The binder covered a patch of short strands and loops on a CHC2-type zinc finger domain-containing protein from Mucilaginibacter. There a phenylalanine and a methionine offered a nonpolar surface, among serines, threonines and charged side chains, many of them basic. The binder itself was an 84-residue helical minibinder. All structures and effects on binding were computed, not measured, and may be mistaken.

Target sequence: MNFDENDVAKYAQLDLVNIISRYVLLQPSRKALKGKCPFHKDDTTSLMVSPEKNTFKCFGCGAEGGAVEFLMGIDGKSRNEVISQLAQQTFGVTKKVVA

Starting binder sequence: SNEFEREDTKELMEDFVEDQAEEIIKKKKKEIPSMSEKDFLKSVFEEIKRNHPLMKDVLEEYLKNEDTELVKRVLKLIKKYLKR

Here is the predicted structure of the unmutated complex.
């Protein structure tokens, strides 16, 4: 089984809202969702998630990206480690759900 | 990790600022009649800057250029909460 840059781009398309909501309580905020950032002590709701763009950004600490970047931060793992786990479906998610 | 001025990042940033501003306006609404709109707008943005230091430069730029859509939307919120 080959694990190349095309597989990396595929996992970047995972549904970010679904993934983040497993770790962070998300509330509506205009066109986006908001929550407390899990990457720093967030006394406000500084984490913003765009369902349309499938991206996140914390305006408190600057963390940003898609599903892979979020999982890297949550698990303290390298990009390659996260992608390897997703390819083995250890996250148990949606990579075949997107048509 | 880039500029707040990228188009896709800009929309998310503006949604964030407007959301933060509305919560501050709700909290401070009793002060609106005793201040000019410009002074109240500045007090709202200063509180956002205090809570989110990474946004200091971008928020100061918005205050210098009050013709932006973001500033107009925040002024509309202030007027909404002034009218009971």
């Amino acid at each position: 089984m080959n694990f190349d840059e095309n597989d990396v781009a595929k996992y970047a398309q995972l549904d970010l809202v679904n993934i983040i909501s497993r770790y962070v309580l998300l509330q509506p905020s205009r066109k986006a969702l908001k929550g407390k950032c899990p990457f720093h002590k967030d006394d406000t709701t500084s984490l913003m998630v765009s369902p349309e763009k499938n991206t996140f950004k914390c305006f408190g600490c600057g963390a940003e990206g898609g599903a892979v970047e979020f999982l890297m931060g949550i698990d303290g793992k390298s990009r390659n480690e996260v992608i390897s786990q997703l390819a083995q479906q250890t996250f148990g998610v949606t990579k075949k759900v997107v048509a | 990790s880039n500029e707040f001025e990228r188009e896709d990042t800009k929309e998310l940033m503006e949604d964030f600022v407007e959301d933060q501003a509305e919560e501050i306006i709700k909290k401070k609404k009793k002060e609106i009649p005793s201040m000019s709109e410009k002074d109240f707008l500045k007090s709202v943005f200063e509180e956002i800057k205090r809570n989110h230091p990474l946004m200091k430069d971008v928020l100061e730029e918005y205050l210098k250029n009050e013709d932006t859509e973001l500033v107009k939307r925040v002024l509309k919120l202030i007027k909404k909460y002034l009218k009971r």

At the start, the binder's first helix laid Leu12 and Phe16 against target Met48 and Phe59, with binder Met13 also touching Phe59. Further along, binder Glu18 and Glu22 formed salt bridges with target Arg30, and binder Asp19 with target Lys34. The loop after the second helix brought His52, Leu54 and Met55 to the interface. Each trial mutated the baseline, meaning the best design up to that point.

## Trial 1

M13F, K27R, E46K and L54K gave a predicted gain and were carried forward. Binder Phe13 met target Phe59 as methionine had, perhaps with a better fit between aromatic rings. Lys54 gave up leucine's contact with target Cys61, and binder positions 27 and 46 had no steady partner before or after. No single mutation could be credited.

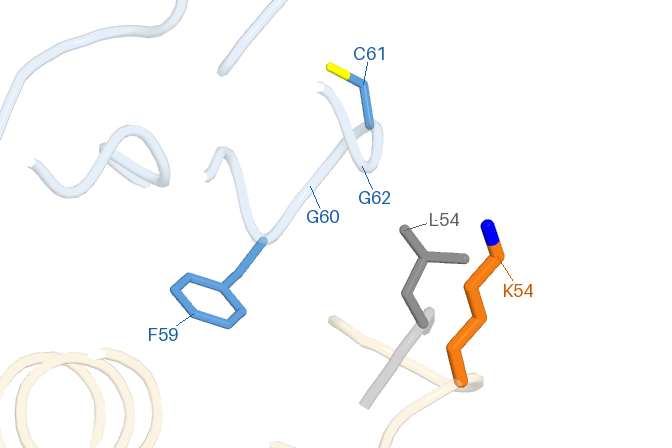
L54K near target Phe59, Gly60, Cys61 and Gly62, with the old side chain gray, the new one orange and target residues blue. Only one of the repeated predictions is pictured each time, with dashes for its possible hydrogen bonds; some don't hold up in repeat predictions, and the text doesn't count them.

## Trial 2

With E11Q, D15P, F16H and E18F, the modelled interaction became much weaker. The binder could not be placed reliably, so only the old contacts offered clues. Proline probably disturbed the first helix where Asp15 had met target Arg30, histidine brought polarity to the nonpolar patch, and Phe18 could not replace glutamate's salt bridge to Arg30.

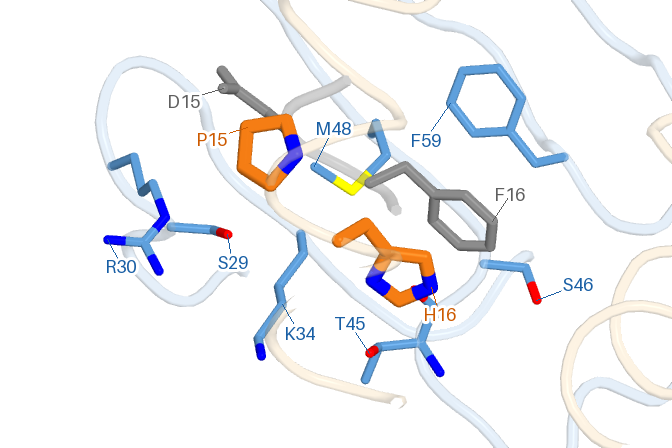
F16H and D15P, with target residues including Arg30, Met48 and Phe59.

## Trial 3

F13I, D15S, D19Y and M55F were predicted to be highly deleterious. No dependable arrangement of the complex emerged. Binder Asp19 had paired with target Lys34 and hydrogen-bonded to target Ser29, a role poorly suited to bulky, uncharged tyrosine. The mutations at 13 and 55 also reshaped side chains that had touched target Phe59.

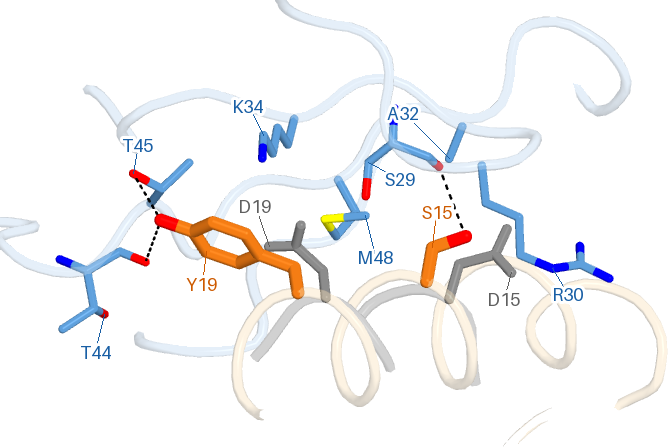
D19Y and D15S, with target residues including Ser29, Arg30 and Lys34.

## Trial 4

A large predicted loss followed F4L, F13Y, F16A and L77H, and the binding geometry became uncertain. Binder Phe4, Phe13 and Phe16 had all touched target Phe59, whereas Leu77 had only grazed target Arg30. Alanine at 16 was a likely contributor, since a methyl group cannot fill the space of a ring.

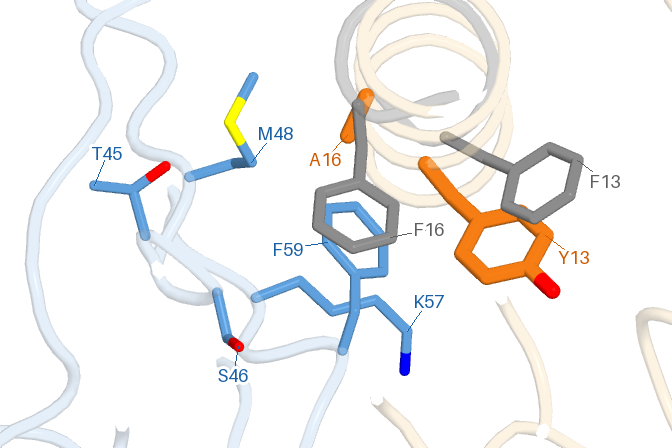
F16A and F13Y, with target residues including Ser46, Met48 and Phe59.

## Trial 5

M55T and E61W weakened the modelled interaction. Binder Met55 had reached from its loop to target Phe59, but the shorter, more polar threonine made no lasting contact. Binder Gln20 also lost its hydrogen bond to the backbone of target Thr44. Position 61, in the third helix, engaged the target in neither form, making M55T the likelier cause.

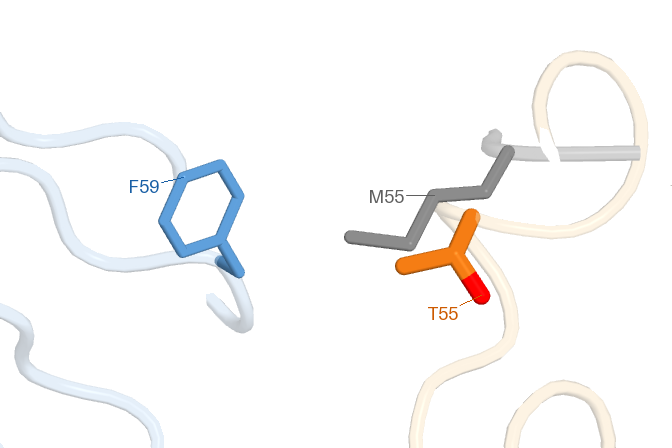
M55T beside target Phe59.

## Trial 6

E11I, F13Y, D19K and E22D were predicted to be severely damaging, leaving no trustworthy model of the complex. In the baseline, binder Glu11, Asp19 and Glu22 had paired with target Lys31, Lys34 and Arg30, respectively. Removing the first charge, reversing the second and shortening the third side chain plausibly undid the match to this basic surface.

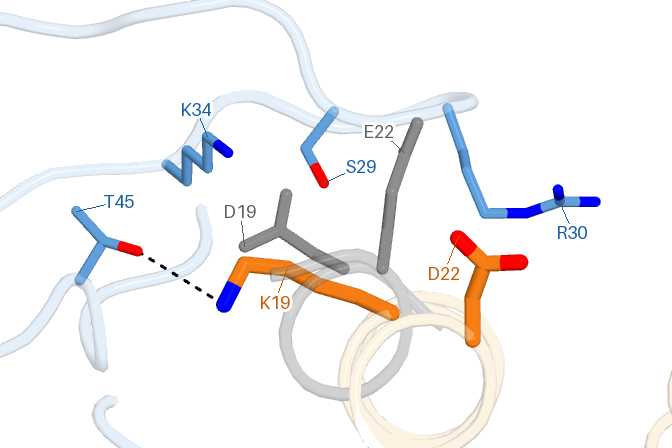
D19K and E22D near target Ser29, Arg30, Lys34 and Thr45.

## Trial 7

T9E, E18L, E23R and E61W were predicted to be beneficial and entered the baseline. Binder Glu9 added a salt bridge to target Lys57, despite the nearby negative charge of target Glu64. Where binder Glu23 had only brushed target Lys34, the longer arginine donated a hydrogen bond to the backbone of target Thr44.

Binder Leu18 surrendered the salt bridge and backbone hydrogen bond to target Arg30 but still lay against it, as arginine's hydrocarbon stem allows. Binder Trp61 found no steady partner. The salt bridge from 18 was thus dispensable in this combination, although the source of the gain was not isolated.

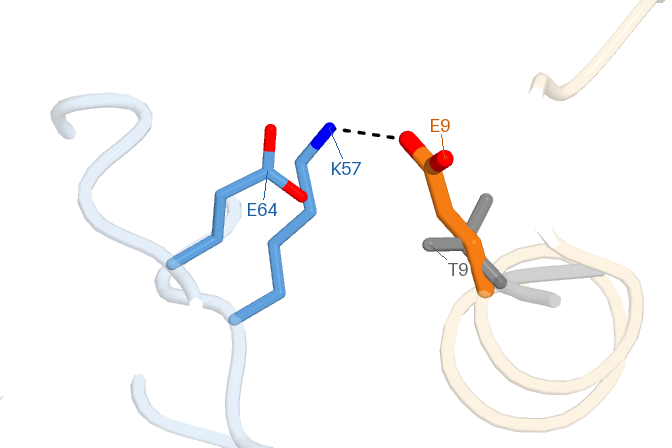
T9E near target Lys57 and Glu64.

## Trial 8

R6Q and F16P brought a large predicted loss, with no reliable placement of the binder. Glutamine removed the charge that had linked binder Arg6 to target Glu64. Proline took away the ring covering target Ser46, Met48 and Phe59 and, lacking a backbone amide hydrogen, may also have broken the helix.

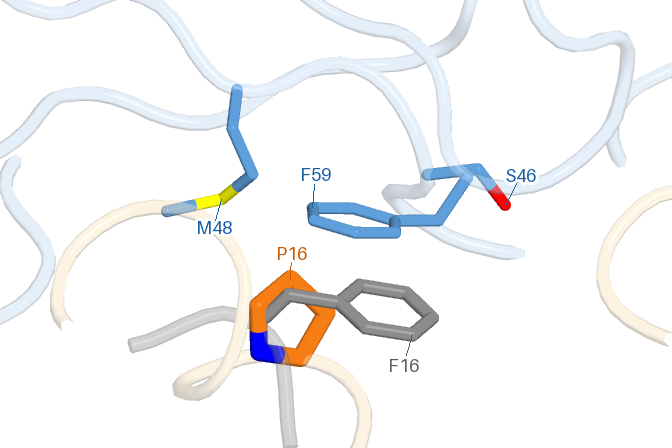
F16P near target Ser46, Met48 and Phe59.

## Trial 9

The modelled interaction grew stronger with E5L and E37A, and both were kept. Neither position, in the opening loop and second helix respectively, held a steady target contact before or after. Elsewhere, binder Glu11 regained a salt bridge to target Lys31 that had lapsed in trial 7, and the contacts of binder Asp8 rearranged. The contacts gave no direct explanation for the gain.

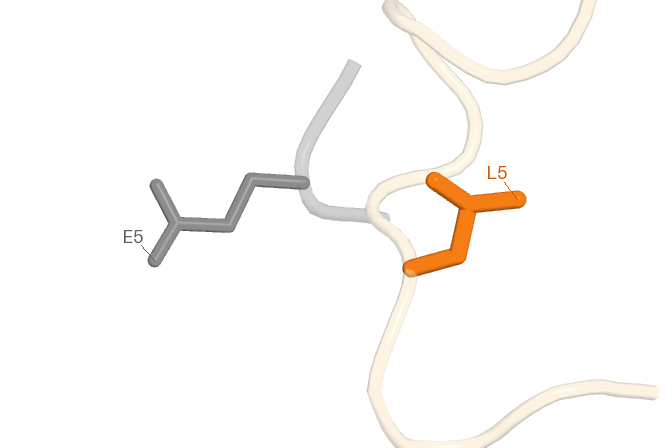
E5L, with the old binder laid onto the new pose and no target residue close enough to draw.

## Trial 10

L12N and R23Q were predicted to be deleterious. Binder Leu12 had nestled against target Met48, Ser50 and Phe59, while asparagine retained only Phe59, suggesting that a polar amide suited this site poorly despite its similar size. Binder Gln23 hydrogen-bonded to target Thr45 in place of arginine's contacts with Thr44.

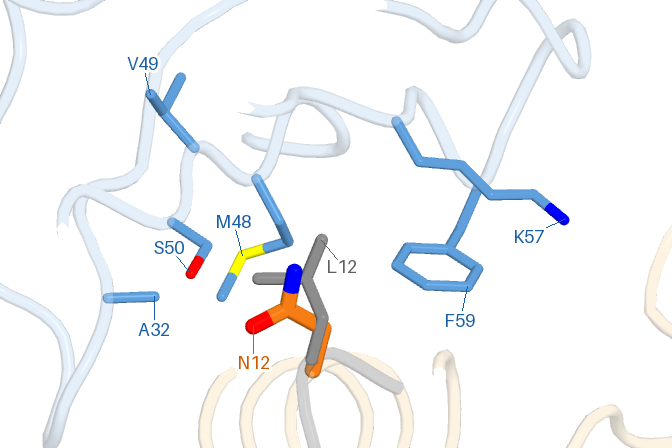
L12N, with target residues including Met48, Ser50 and Phe59.

## Trial 11

E11Q with F16L produced a predicted loss. Uncharged Gln11 merely grazed target Lys31, ending the salt bridge, and binder His52 no longer rested against target Thr44. Leu16 reached the same target residues as phenylalanine, though presumably with less surface. Its nonpolar character may explain why this loss was milder than in the earlier trials that altered 16.

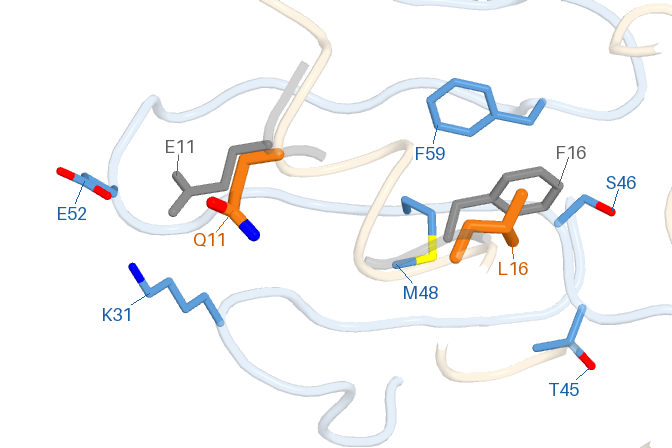
F16L and E11Q, with target residues including Lys31, Met48 and Phe59.

## Trial 12

R23Q and K54V were predicted to be neutral and were not adopted. Gln23 again lacked the bond to the backbone of target Thr44. Binder Lys54 by now touched target Cys61, and valine extended that contact to Gly60. The result pointed toward L12N as the main liability in trial 10, although valine might have offset a cost of R23Q here.

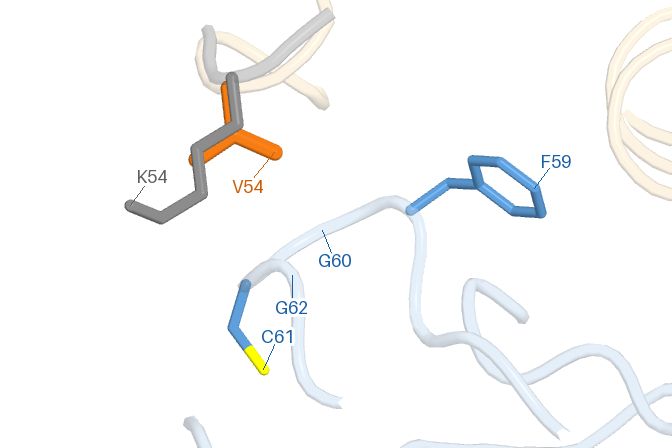
K54V near target Phe59, Gly60, Cys61 and Gly62.

## Trial 13

R6L, D8W, D19S and R73D made the modelled interaction far weaker. Binder Leu6 lost the salt bridge to target Glu64, and Ser19 offered target Lys34 only a hydrogen bond. Binder Trp8 leaned on target Lys53 and Thr55 in place of a backbone hydrogen bond. Asp73, in the fourth helix, turned a like-charge approach to target Arg30 into a salt bridge, but binder Glu22 lost its own bridge there. The new contacts apparently could not make up for the old.

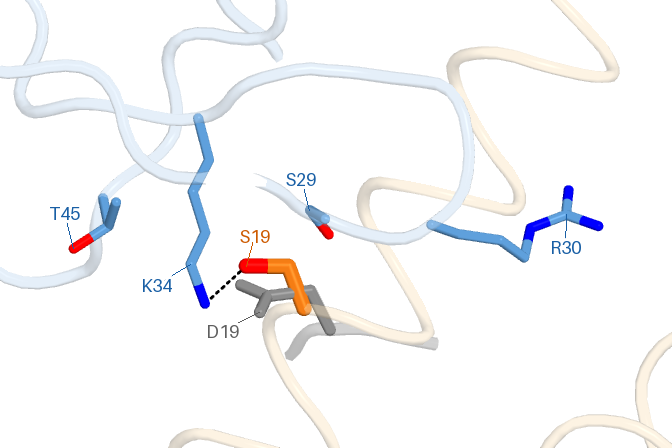
D19S near target Ser29, Arg30, Lys34 and Thr45.

## Trial 14

E9K, L12Q, L18F and R23M were predicted to be very damaging, and the new contacts could not be established. Lys9 put a positive charge where glutamate had paired with target Lys57, Gln12 made a nonpolar contact position polar, and Met23 lacked arginine's hydrogen-bond donors. Any of these could have contributed.

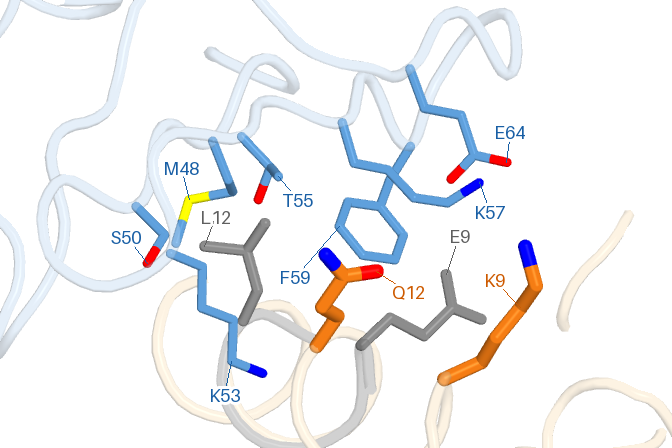
L12Q and E9K, with target residues including Met48, Lys57 and Phe59.

## Trial 15

For D8Q, L12M, F16S and D19H, the predicted loss was large. No credible bound structure resulted. Methionine kept position 12 nonpolar, but small, polar Ser16 was unlikely to cover target Met48 and Phe59, and His19 lacked the negative charge that had complemented target Lys34.

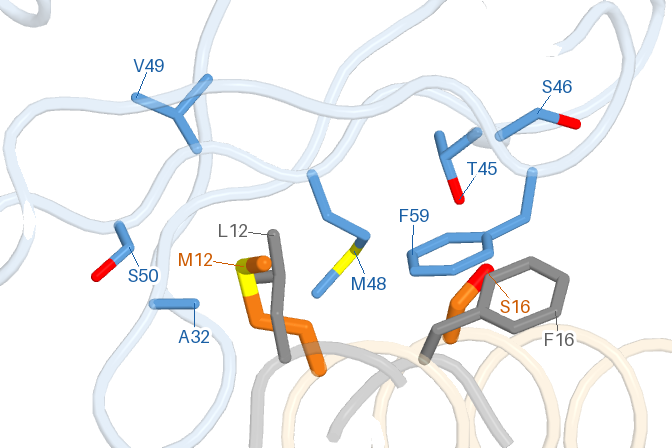
L12M and F16S, with target residues including Ser46, Met48 and Phe59.

## Trial 16

F13W and L18F sharply weakened the modelled interaction. Binder Trp13 still touched target Phe59, but Phe18 did not maintain leucine's contact with target Arg30. Hydrogen bonds from binder Asp15 to the target Lys31 backbone and from binder His52 to target Ser46 also disappeared, suggesting that the added bulk disturbed the fit beyond the mutated sites.

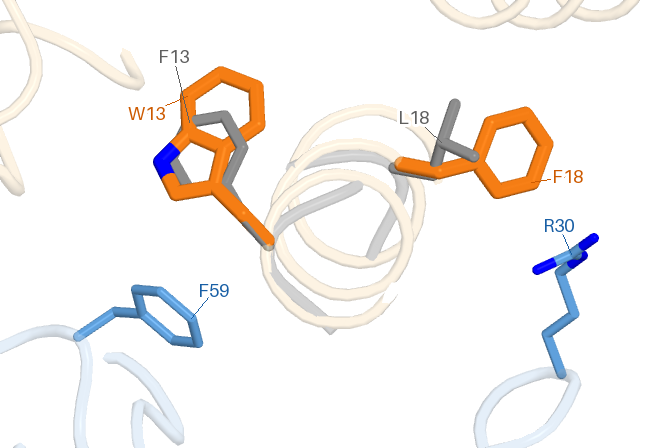
F13W and L18F near target Arg30 and Phe59.

## Trial 17

E11N, L12Q, F16A and K54L were predicted to be strongly deleterious, and the binder's position was left unresolved. Leu12 and Phe16 had jointly covered target Met48 and Phe59, so replacing both probably stripped away much of the nonpolar interface. Asn11 also lacked the charge to pair with target Lys31.

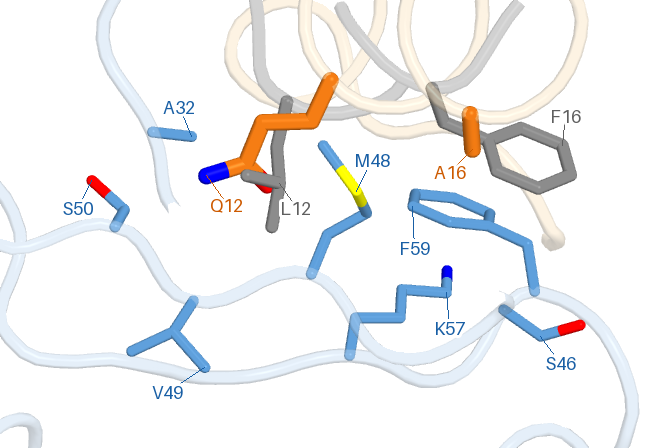
L12Q and F16A, with target residues including Met48, Ser50 and Phe59.

## Trial 18

R6S, D19S, N51E and H52Q led to a large predicted loss. Binder Glu51 stayed against target Thr44, and Gln52 preserved histidine's hydrogen bonds to target Thr44 and Ser46, though not its close packing. As in trial 13, the salt bridges from binder positions 6 and 19 vanished along with the hydrogen bond from binder Arg23, hinting at a shared cause.

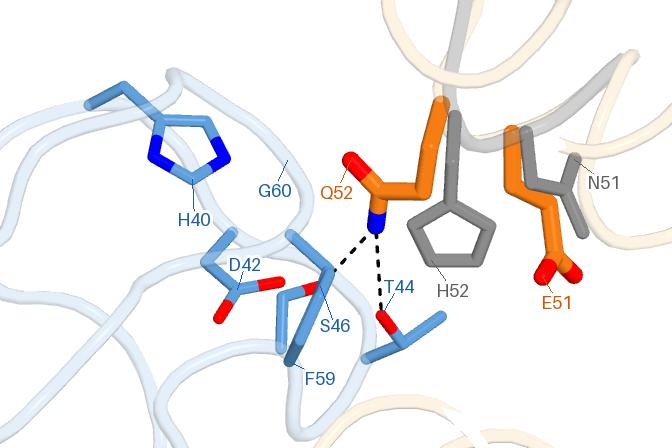
H52Q and N51E, with target residues including Thr44 and Ser46.

## Trial 19

With F16E and D19E, the modelled interaction was much weaker. The binder shifted, and Glu16 left target Met48 and Phe59 for target Lys34 and Thr45, while Glu19 kept the salt bridge to Lys34. Burying a carboxylate on a nonpolar surface is costly, which plausibly drove the rearrangement.

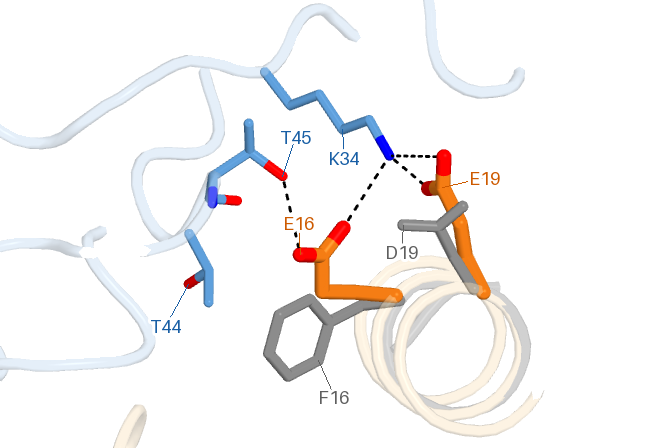
F16E and D19E near target Lys34, Thr44 and Thr45, with the old binder laid onto the new pose.

## What the predictions favored

The best design came from trial 9 and combined the mutations of trials 1, 7 and 9. Its interface was modelled with confidence, and its predicted gain over the start was large.

Final binder sequence: SNEFLREDEKELFEDFVLDQAERIIKRKKKEIPSMSAKDFLKSVFKEIKRNHPKMKDVLEWYLKNEDTELVKRVLKLIKKYLKR

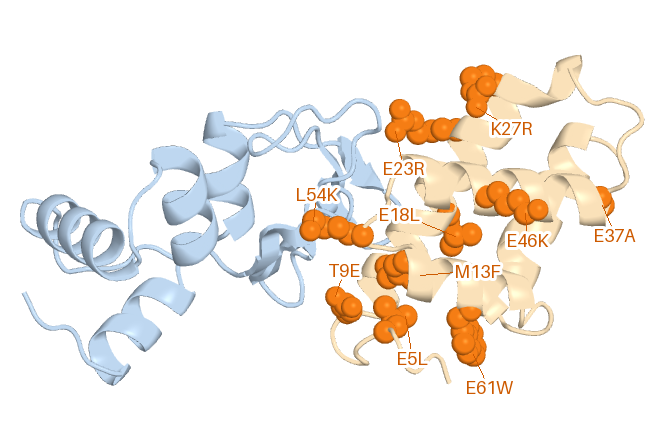
The final complex, with the target pale blue, the binder pale orange and side chains that differ from the start as orange spheres.

The predictions favored a helix presenting a nonpolar face to target Met48 and Phe59: leucine at binder position 12 and phenylalanine at 16, supported by Phe13 and Met55. Around that face they favored complementary charges, with binder Glu9, Glu11, Asp19 and Glu22 meeting target Lys57, Lys31, Lys34 and Arg30, respectively, and binder Arg6 meeting target Glu64. Binder Gln20, Arg23 and His52 supplied hydrogen bonds around target Thr44, although glutamine at 23 was predicted to be tolerated alongside valine at 54.

Because mutations always came in groups, these preferences remained inferences. Still, every trial that replaced binder Leu12, Phe16 or Asp19 gave a predicted loss. The predictions argued against small or polar side chains on the nonpolar face, proline in the first helix, extra bulk at 13 and 18 together, and removal or reversal of the negative charge facing target Lys34.